Engineer: The target is a putative CDGSH iron sulfur domain-containing protein from Deuterostomia, with this sequence: MKICGSGKVNHKIDKHEAKVVTKIDIEDLGDVTAFCRCWQSAKFPLCDGTHNKHNKDCGDNVGPLLMNRRTDTS

The starting nanobody, numbered sequentially, is: QVQLQESGGGLVQAGGSLRLSCAASGTSSRVLSDGWYRQAPGKQREWVAGIALHGLRLYADFVKGRFTISRDNAKNTVFLQMNSLKPEDTAVYYCNREAYEKGEYENPWGKGTQVTVSS

Folding the sequences together gives this model.
């Protein structure tokens, strides 16, 4: 099933909700966390590598959002 | 800093099998995913399969259950088991890592291993 060019960004995440809003408390994150930007991760909102398949299927260049907490001062 | 080295390629008849290996060396403090790509002569490199840090495995549609990606974390090695090979699978196969080291994103490539499938 091809979803490319459908006009929608979110094809599968929580489609029963009127608007998908995801809350993350920054205190719950480790030193590095990767977040999904392809809207297809099975671990949404976390990246699970699905963007690589999305890019292959759709000719795209999506990657995760990386959140980096620096735990030392250098 | 991370070096990737593929092995296991070769010549095989259609319908045959090969197992590719990708050994990682050097330091990599946070791996996001490992993957296999391939490039046939005159074509662009294309994604074949990927495995995330937490074990989720993904495949391009053309694989259709013929390949299996796996990882041995103790040996820092990623594998691609290729079964039911077809002539169109002929390509140089590269492994690729998405990693985060010393606060920086790194996306290194291996040197590649040739797979040739004869009809």
């Amino acid at each position: 099933m091809k979803i490319c060019g459908s006009g929608k960004v979110n094809h599968k995440i929580d489609k029963h909700e009127a608007k998908v809003v995801t809350k993350i408390d920054i205190e719950d994150l480790g030193d590095v966390t990767a977040f999904c930007r392809c809207w297809q991760s099975a671990k949404f909102p976390l990246c699970d590598g699905t963007h690589n398949k999305h890019n292959k299927d759709c000719g795209d260049n999506v990657g995760p959002l990386l959140m980096n907490r620096r735990t030392d001062t250098s | 800093q991370v070096q990737l080295q593929e092995s296991g390629g070769g010549l095989v008849q259609a319908g045959g099998s090969l197992r590719l290996s990708c050994a990682a060396s050097g330091t990599s403090s946070r791996v996001l995913s490992d993957g296999w790509y391939r490039q046939a002569p005159g074509k662009q490199r294309e994604w074949v399969a990927g495995i995330a840090l937490h074990g989720l495995r993904l495949y391009a549609d053309f694989v259709k259950g013929r390949f299996t990606i796996s990882r041995d974390n103790a040996k820092n090695t990623v594998f691609l088991q290729m079964n039911s090979l077809k002539p169109e699978d002929t390509a140089v196969y590269y492994c690729n890592r998405e990693a985060y080291e010393k606060g920086e994103y790194e996306n290194p490539w291996g040197k590649g291993t040739q797979v040739t499938v004869s009809s």

Analyst: All structures and binding outcomes here are computed predictions, not measurements.

Engineer: The first mutant is E98K/Y100Q/G103P, all in CDR3. E98 hydrogen-bonds to target H51 and N52, Y100 rests against target V32 and L66, and G103 grazes target N68. How does it fare?

Analyst: It scores below the starting design, which remains the running best. No reliable binding pose emerges. Reversing the charge at 98, removing a ring and stiffening the loop could each contribute.

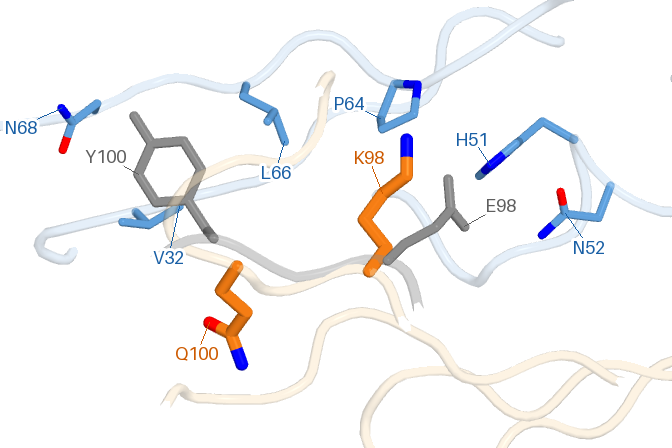
Y100Q and E98K near target V32, H51, N52 and L66, with old side chains gray, new ones orange and target residues blue. Throughout, dashed lines are the polar contacts of just the one model drawn; a bond that most other predictions lack is treated as absent in the text.

Engineer: What about R30N/L56G/Y100D? Besides replacing Y100, it changes R30 in CDR1, which hydrogen-bonds to the backbone of target V32, and L56 in CDR2, which brushes target D48 and T50.

Analyst: The combination is predicted to be damaging, and the nanobody's placement is uncertain. Aspartate is probably a poor partner for the hydrophobic patch that the tyrosine covers.

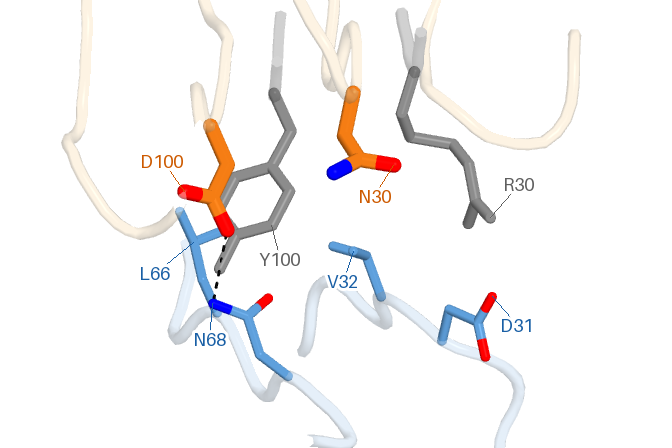
Y100D and R30N with target D31, V32, L66 and N68.

Engineer: Y100H/Y105F swaps two CDR3 tyrosines, both lying against target L66, for other rings. What happens?

Analyst: It scores below the running best, with no dependable pose. Histidine is smaller and more polar, while phenylalanine lacks the hydroxyl, so either swap might disturb the fit.

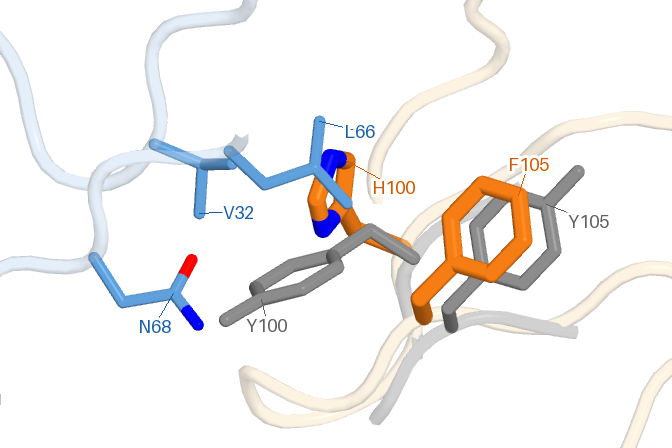
Y100H and Y105F beside target V32, L66 and N68.

Engineer: Next is S33N/L56I/Y100F/G103I. S33, in CDR1, lightly touches target N52. The binder's L56 and G103 also make only glancing contacts, while Y100 covers target V32 and L66.

Analyst: These edits are predicted to be damaging together. The complex cannot be modelled reliably, so no contacts explain the loss.

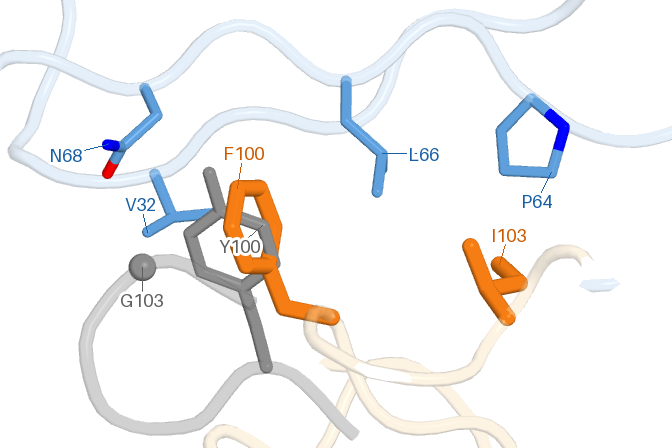
Y100F and G103I with target V32, P64, L66 and N68.

Engineer: And L58Q/E104Y? L58 in CDR2 sits against target T50, and E104 in CDR3 has no lasting contact.

Analyst: This mutant scores far above the start and becomes the running best. Q58 keeps the packing against target T50 and adds a hydrogen bond to it, while Y104 just reaches target L66. Threonine carries both a methyl and a hydroxyl, so glutamine plausibly complements it better than leucine does. Replacing the acid at 104 may also help.

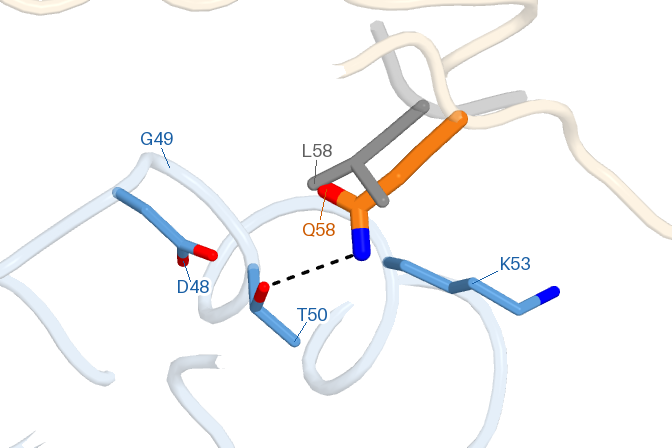
L58Q among target D48, G49, T50 and K53.

Engineer: From there, consider A52I/Y100P. A52 in CDR2 lies against target D48, and Y100 now covers target V32, A34 and L66.

Analyst: It falls far below the running best and has no trustworthy pose. Proline removes the aromatic surface and constrains the backbone, and isoleucine may fit poorly beside the target's aspartate.

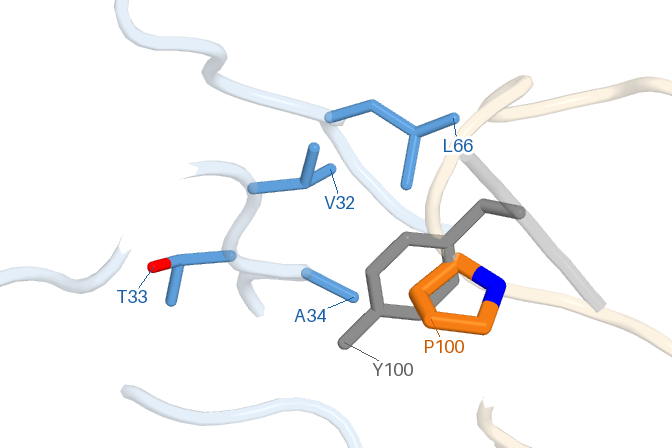
Y100P with target V32, T33, A34 and L66.

Engineer: How about L53S/Y59Q/G103R/Y105W? In CDR2, L53 has no stable partner and the Y59 backbone hydrogen-bonds to target K53. In CDR3, the G103 backbone now bonds to target N68, and Y105 leans on target L66.

Analyst: The set is predicted to be advantageous, and all four edits carry forward. R103 forms a salt bridge with target D31, contacts target T71 and hydrogen-bonds to the backbone of target R69. W105 spans target P64 and L66. S53 grazes target K43, and Q59 retains the backbone bond. Meanwhile, Y100 trades its packing against target A34 and L66 for a bond to the backbone of target T33. The new charge pair and the broader ring are plausible sources of the gain, though neither is isolated.

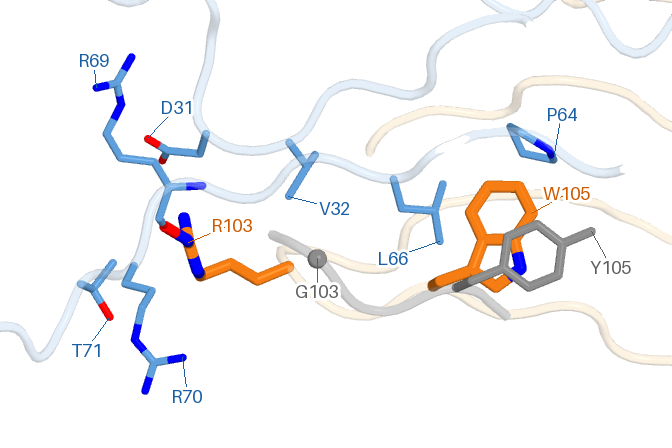
G103R and Y105W with target D31, P64, L66, R69 and T71.

Engineer: E101G/K102Y/R103G rewrites three consecutive CDR3 residues. E101 has no consistent contact, K102 skims target V32, and R103 holds that salt bridge to target D31.

Analyst: It scores above the running best and takes its place. Y102 lies against target D31 and N68, the G103 backbone bonds to target N68 again, and G101 brushes target V32 and N68. The binder's R30 takes over the salt bridge to target D31. Y100 regains target A34 and L66 while losing its bond to target T33, and A52 loosens from target D48. The glycines may let the loop bend so that both tyrosines settle onto the target.

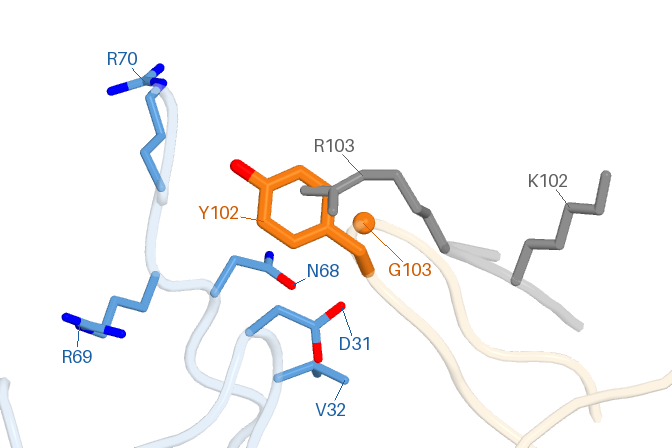
R103G and K102Y near target D31, V32, N68 and R69.

Engineer: What does S33G/A52L/Y100F do? S33 and A52 lightly touch target N52 and D48, respectively, and Y100 covers target V32, A34 and L66.

Analyst: It is predicted to be strongly damaging, with no well-defined pose. A looser CDR1, extra bulk at 52 or the missing tyrosine hydroxyl could be responsible, but their effects cannot be separated.

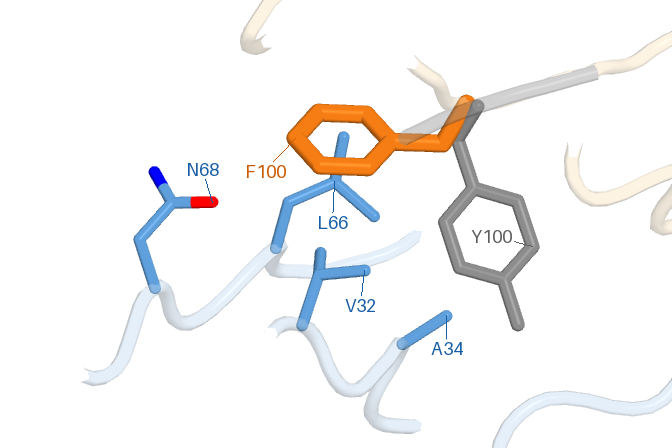
Y100F beside target V32, A34, L66 and N68.

Engineer: Then R30Q/G101S/Y102D. R30 pairs with target D31 and rests on target V32, G101 grazes target V32 and N68, and Y102 lies against target D31 and N68.

Analyst: This one scores far below the running best. None of the three new residues keeps a lasting hold on the target. Removing a positive charge and adding a negative one near target D31 probably turns attraction into repulsion, and the ring's packing is lost too.

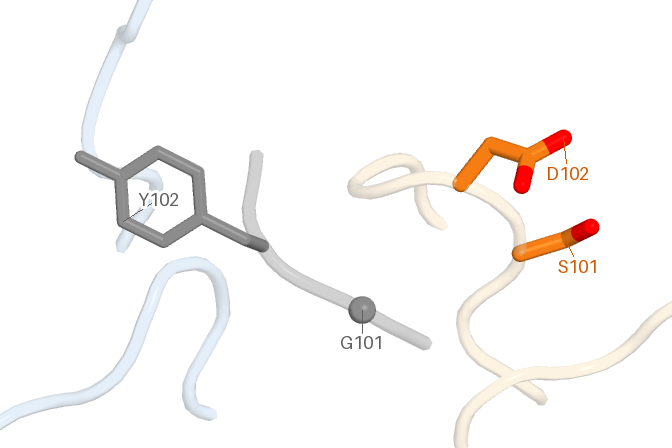
A close view of the binder's Y102D and G101S edits.

Engineer: L32N/S33K/Y102R changes CDR1's L32, which nestles against target C47 and P64, along with S33 near target N52 and Y102 on target D31 and N68. What is the prediction?

Analyst: It is predicted to be very damaging, and no convincing complex forms. Asparagine probably suits the nonpolar cysteine and proline surface less well than leucine does, and the two long, charged side chains may be hard to accommodate.

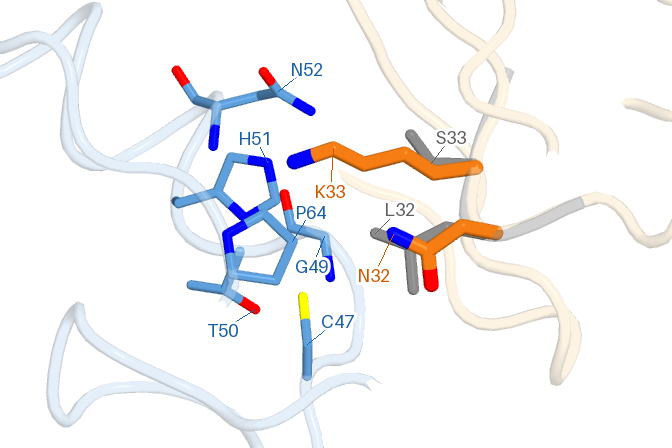
L32N and S33K with target C47, H51, N52 and P64.

Engineer: And G103D/Y104F? G103 bonds through its backbone to target N68, while Y104 only skims target L66.

Analyst: The pair scores far below the running best, leaving the pose uncertain. An earlier running best has arginine at 103, paired with target D31, so glycine is not always required. Aspartate might instead repel that target residue, though the lost hydroxyl at 104 could also matter.

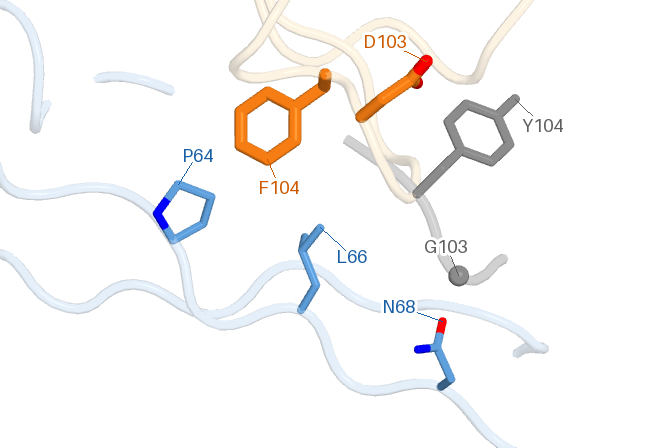
Y104F and G103D near target P64, L66 and N68.

Engineer: Consider R30H/A52Y/Q58E/W105Y. R30 engages target D31 and V32, A52 brushes target D48, Q58 bonds to target T50, and W105 covers target P64 and L66.

Analyst: The predicted effect is damaging. E58 leaves target T50 for a salt bridge with target K53, H30 only grazes target V32, and Y105 misses target P64. Y52 makes only light contacts. The binder's S33 and S53 gain hydrogen bonds to target N52 and D48, respectively. In the framework, however, Y37 and W47 lose target N52, and E46 loses its salt bridge to target K56. The new contacts apparently do not repay those lost.

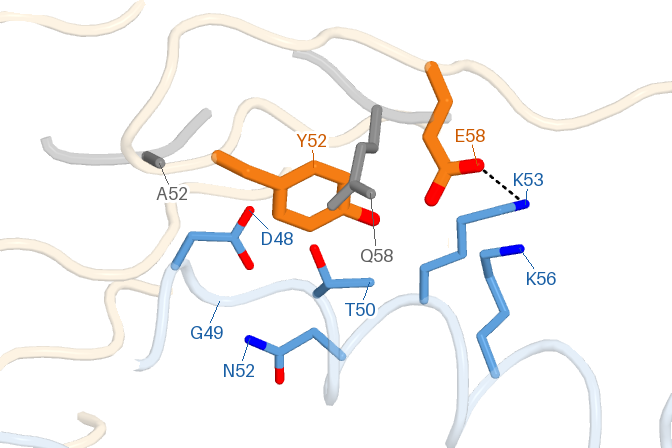
Q58E and A52Y with target D48, T50, N52 and K53.

Engineer: What about E98D/Y102R? E98 hydrogen-bonds to target H51 and N52, and Y102 sits on target D31 and N68.

Analyst: It scores far below the running best, without a reliable pose. Aspartate keeps the charge but is one carbon shorter, so it may not reach its partners. Arginine could in principle pair with target D31, yet may be a poor substitute for a flat ring.

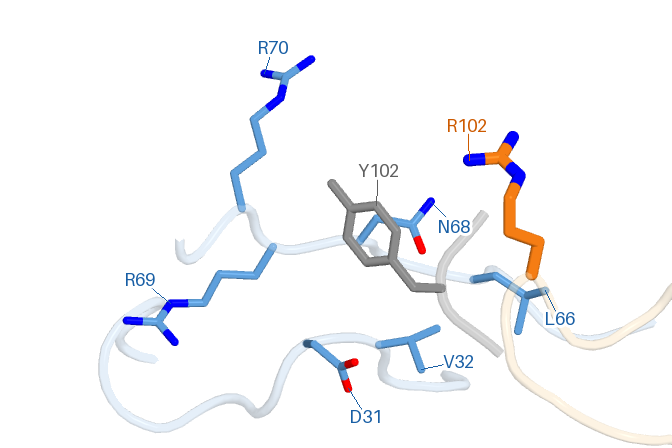
Y102R beside target D31, V32, N68 and R69.

Engineer: Now take Q58E/W105Y by themselves, replacing the glutamine on target T50 and the tryptophan on target P64 and L66.

Analyst: This mutant scores below the running best. E58 keeps the bond to target T50 and also contacts target K53, while Y105 holds only target L66. Elsewhere, S33 bonds to target N52 and Y102 reaches target R69. Reduced coverage of target P64, or the cost of partly burying a charge at 58, may outweigh those additions.

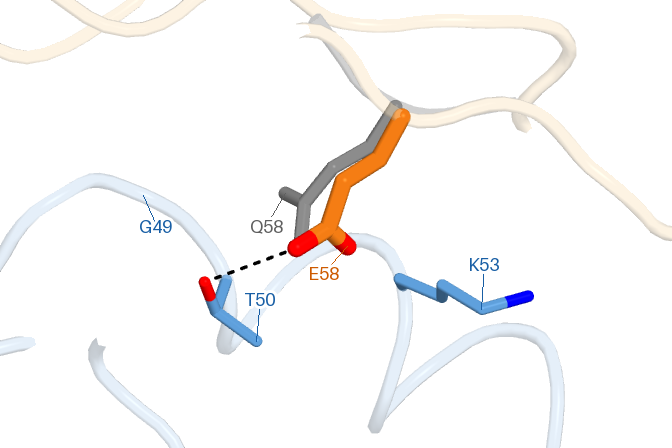
Q58E with target G49, T50 and K53.

Engineer: How does R30H/Q58E/E98D/G101Y fare? R30, Q58 and E98 make polar contacts with target D31, T50, H51 and N52, and G101 skims target V32 and N68.

Analyst: It is predicted to be severely damaging, and the nanobody has no clear placement. Several polar anchors change at once, which probably compounds the harm, and tyrosine may hinder a bend that glycine permits.

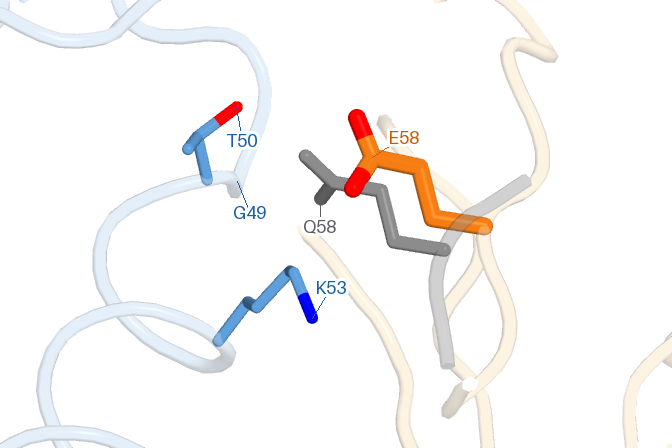
Q58E shown near target G49, T50 and K53.

Engineer: Next is L32P/E98R/Y102R/Y104R. L32 rests on target C47 and P64, E98 bonds to target H51 and N52, Y102 contacts target D31 and N68, and Y104 grazes target L66.

Analyst: It lands far below the running best, with no credible pose. Proline may distort CDR1, and three arginines crowd positive charge into CDR3 while removing two rings and a hydrogen-bond acceptor.

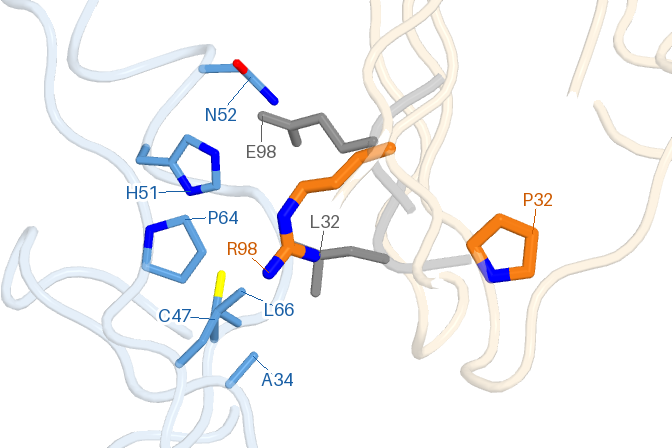
E98R and L32P among target C47, H51, N52 and P64.

Engineer: And Y100F/G101L? Y100 covers target V32, A34 and L66, while G101 lightly touches target V32 and N68.

Analyst: The pair is predicted to be damaging. F100 keeps that packing and adds target T33, but L101 finds no stable partner, and Y102 loses target D31 and N68. R30 exchanges its salt bridge for a bond to the backbone of target V32, and A52 settles against target D48. Since phenylalanine still covers the patch, leucine reshaping the loop is a plausible cause, though the edits are not separated.

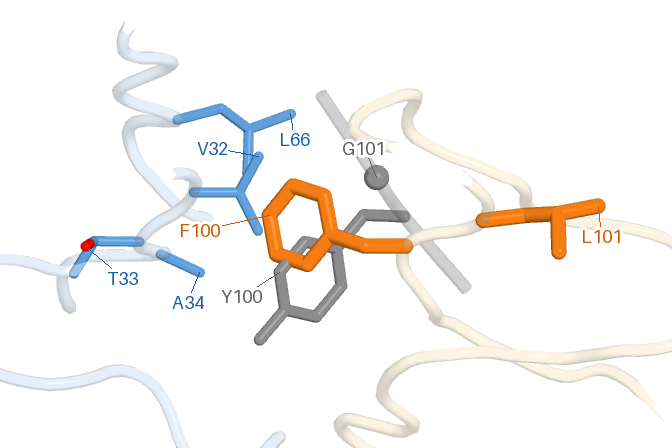
Y100F and G101L with target V32, T33, A34 and L66.

Engineer: Which design is best overall?

Analyst: The one carrying L53S/L58Q/Y59Q/E101G/K102Y/E104Y/Y105W, with position 103 back at glycine. It scores far above the start, and its interface is predicted with confidence. Its sequence is: QVQLQESGGGLVQAGGSLRLSCAASGTSSRVLSDGWYRQAPGKQREWVAGIASHGLRQQADFVKGRFTISRDNAKNTVFLQMNSLKPEDTAVYYCNREAYGYGYWENPWGKGTQVTVSS

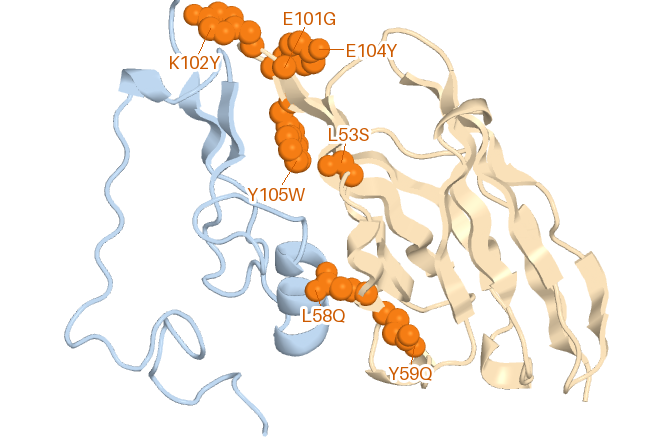
The whole final complex, with the target pale blue, the binder pale orange and side chains that differ from the start as orange spheres.

Engineer: What does this target want from a binder?

Analyst: The predictions favor hydrophobic coverage flanked by well-placed polar groups. That means tyrosine at 100 over target V32, A34 and L66, tryptophan at 105 over target P64 and L66, and leucine at 32 against target C47 and P64. They also favor tyrosine at 102, between two glycines, against target D31 and N68.

The preferred polar anchors are glutamine at 58 for target T50, glutamate at 98 for target H51 and N52, and arginine at 30 for target D31. In CDR2, H54 rests on target K43 and D48. Framework residues Y37, E46, W47, A60, D61 and F62 hold the target helix at N52, K53 and K56, though no mutant changes them.

The predictions disfavor mutants with acids at 102 or 103, a shorter or positive residue at 98, bulk at 101, or no ring at 100 or 102. Even conservative swaps deserve caution. Because every mutant combines edits, these preferences are firmer for the combinations than for any single position.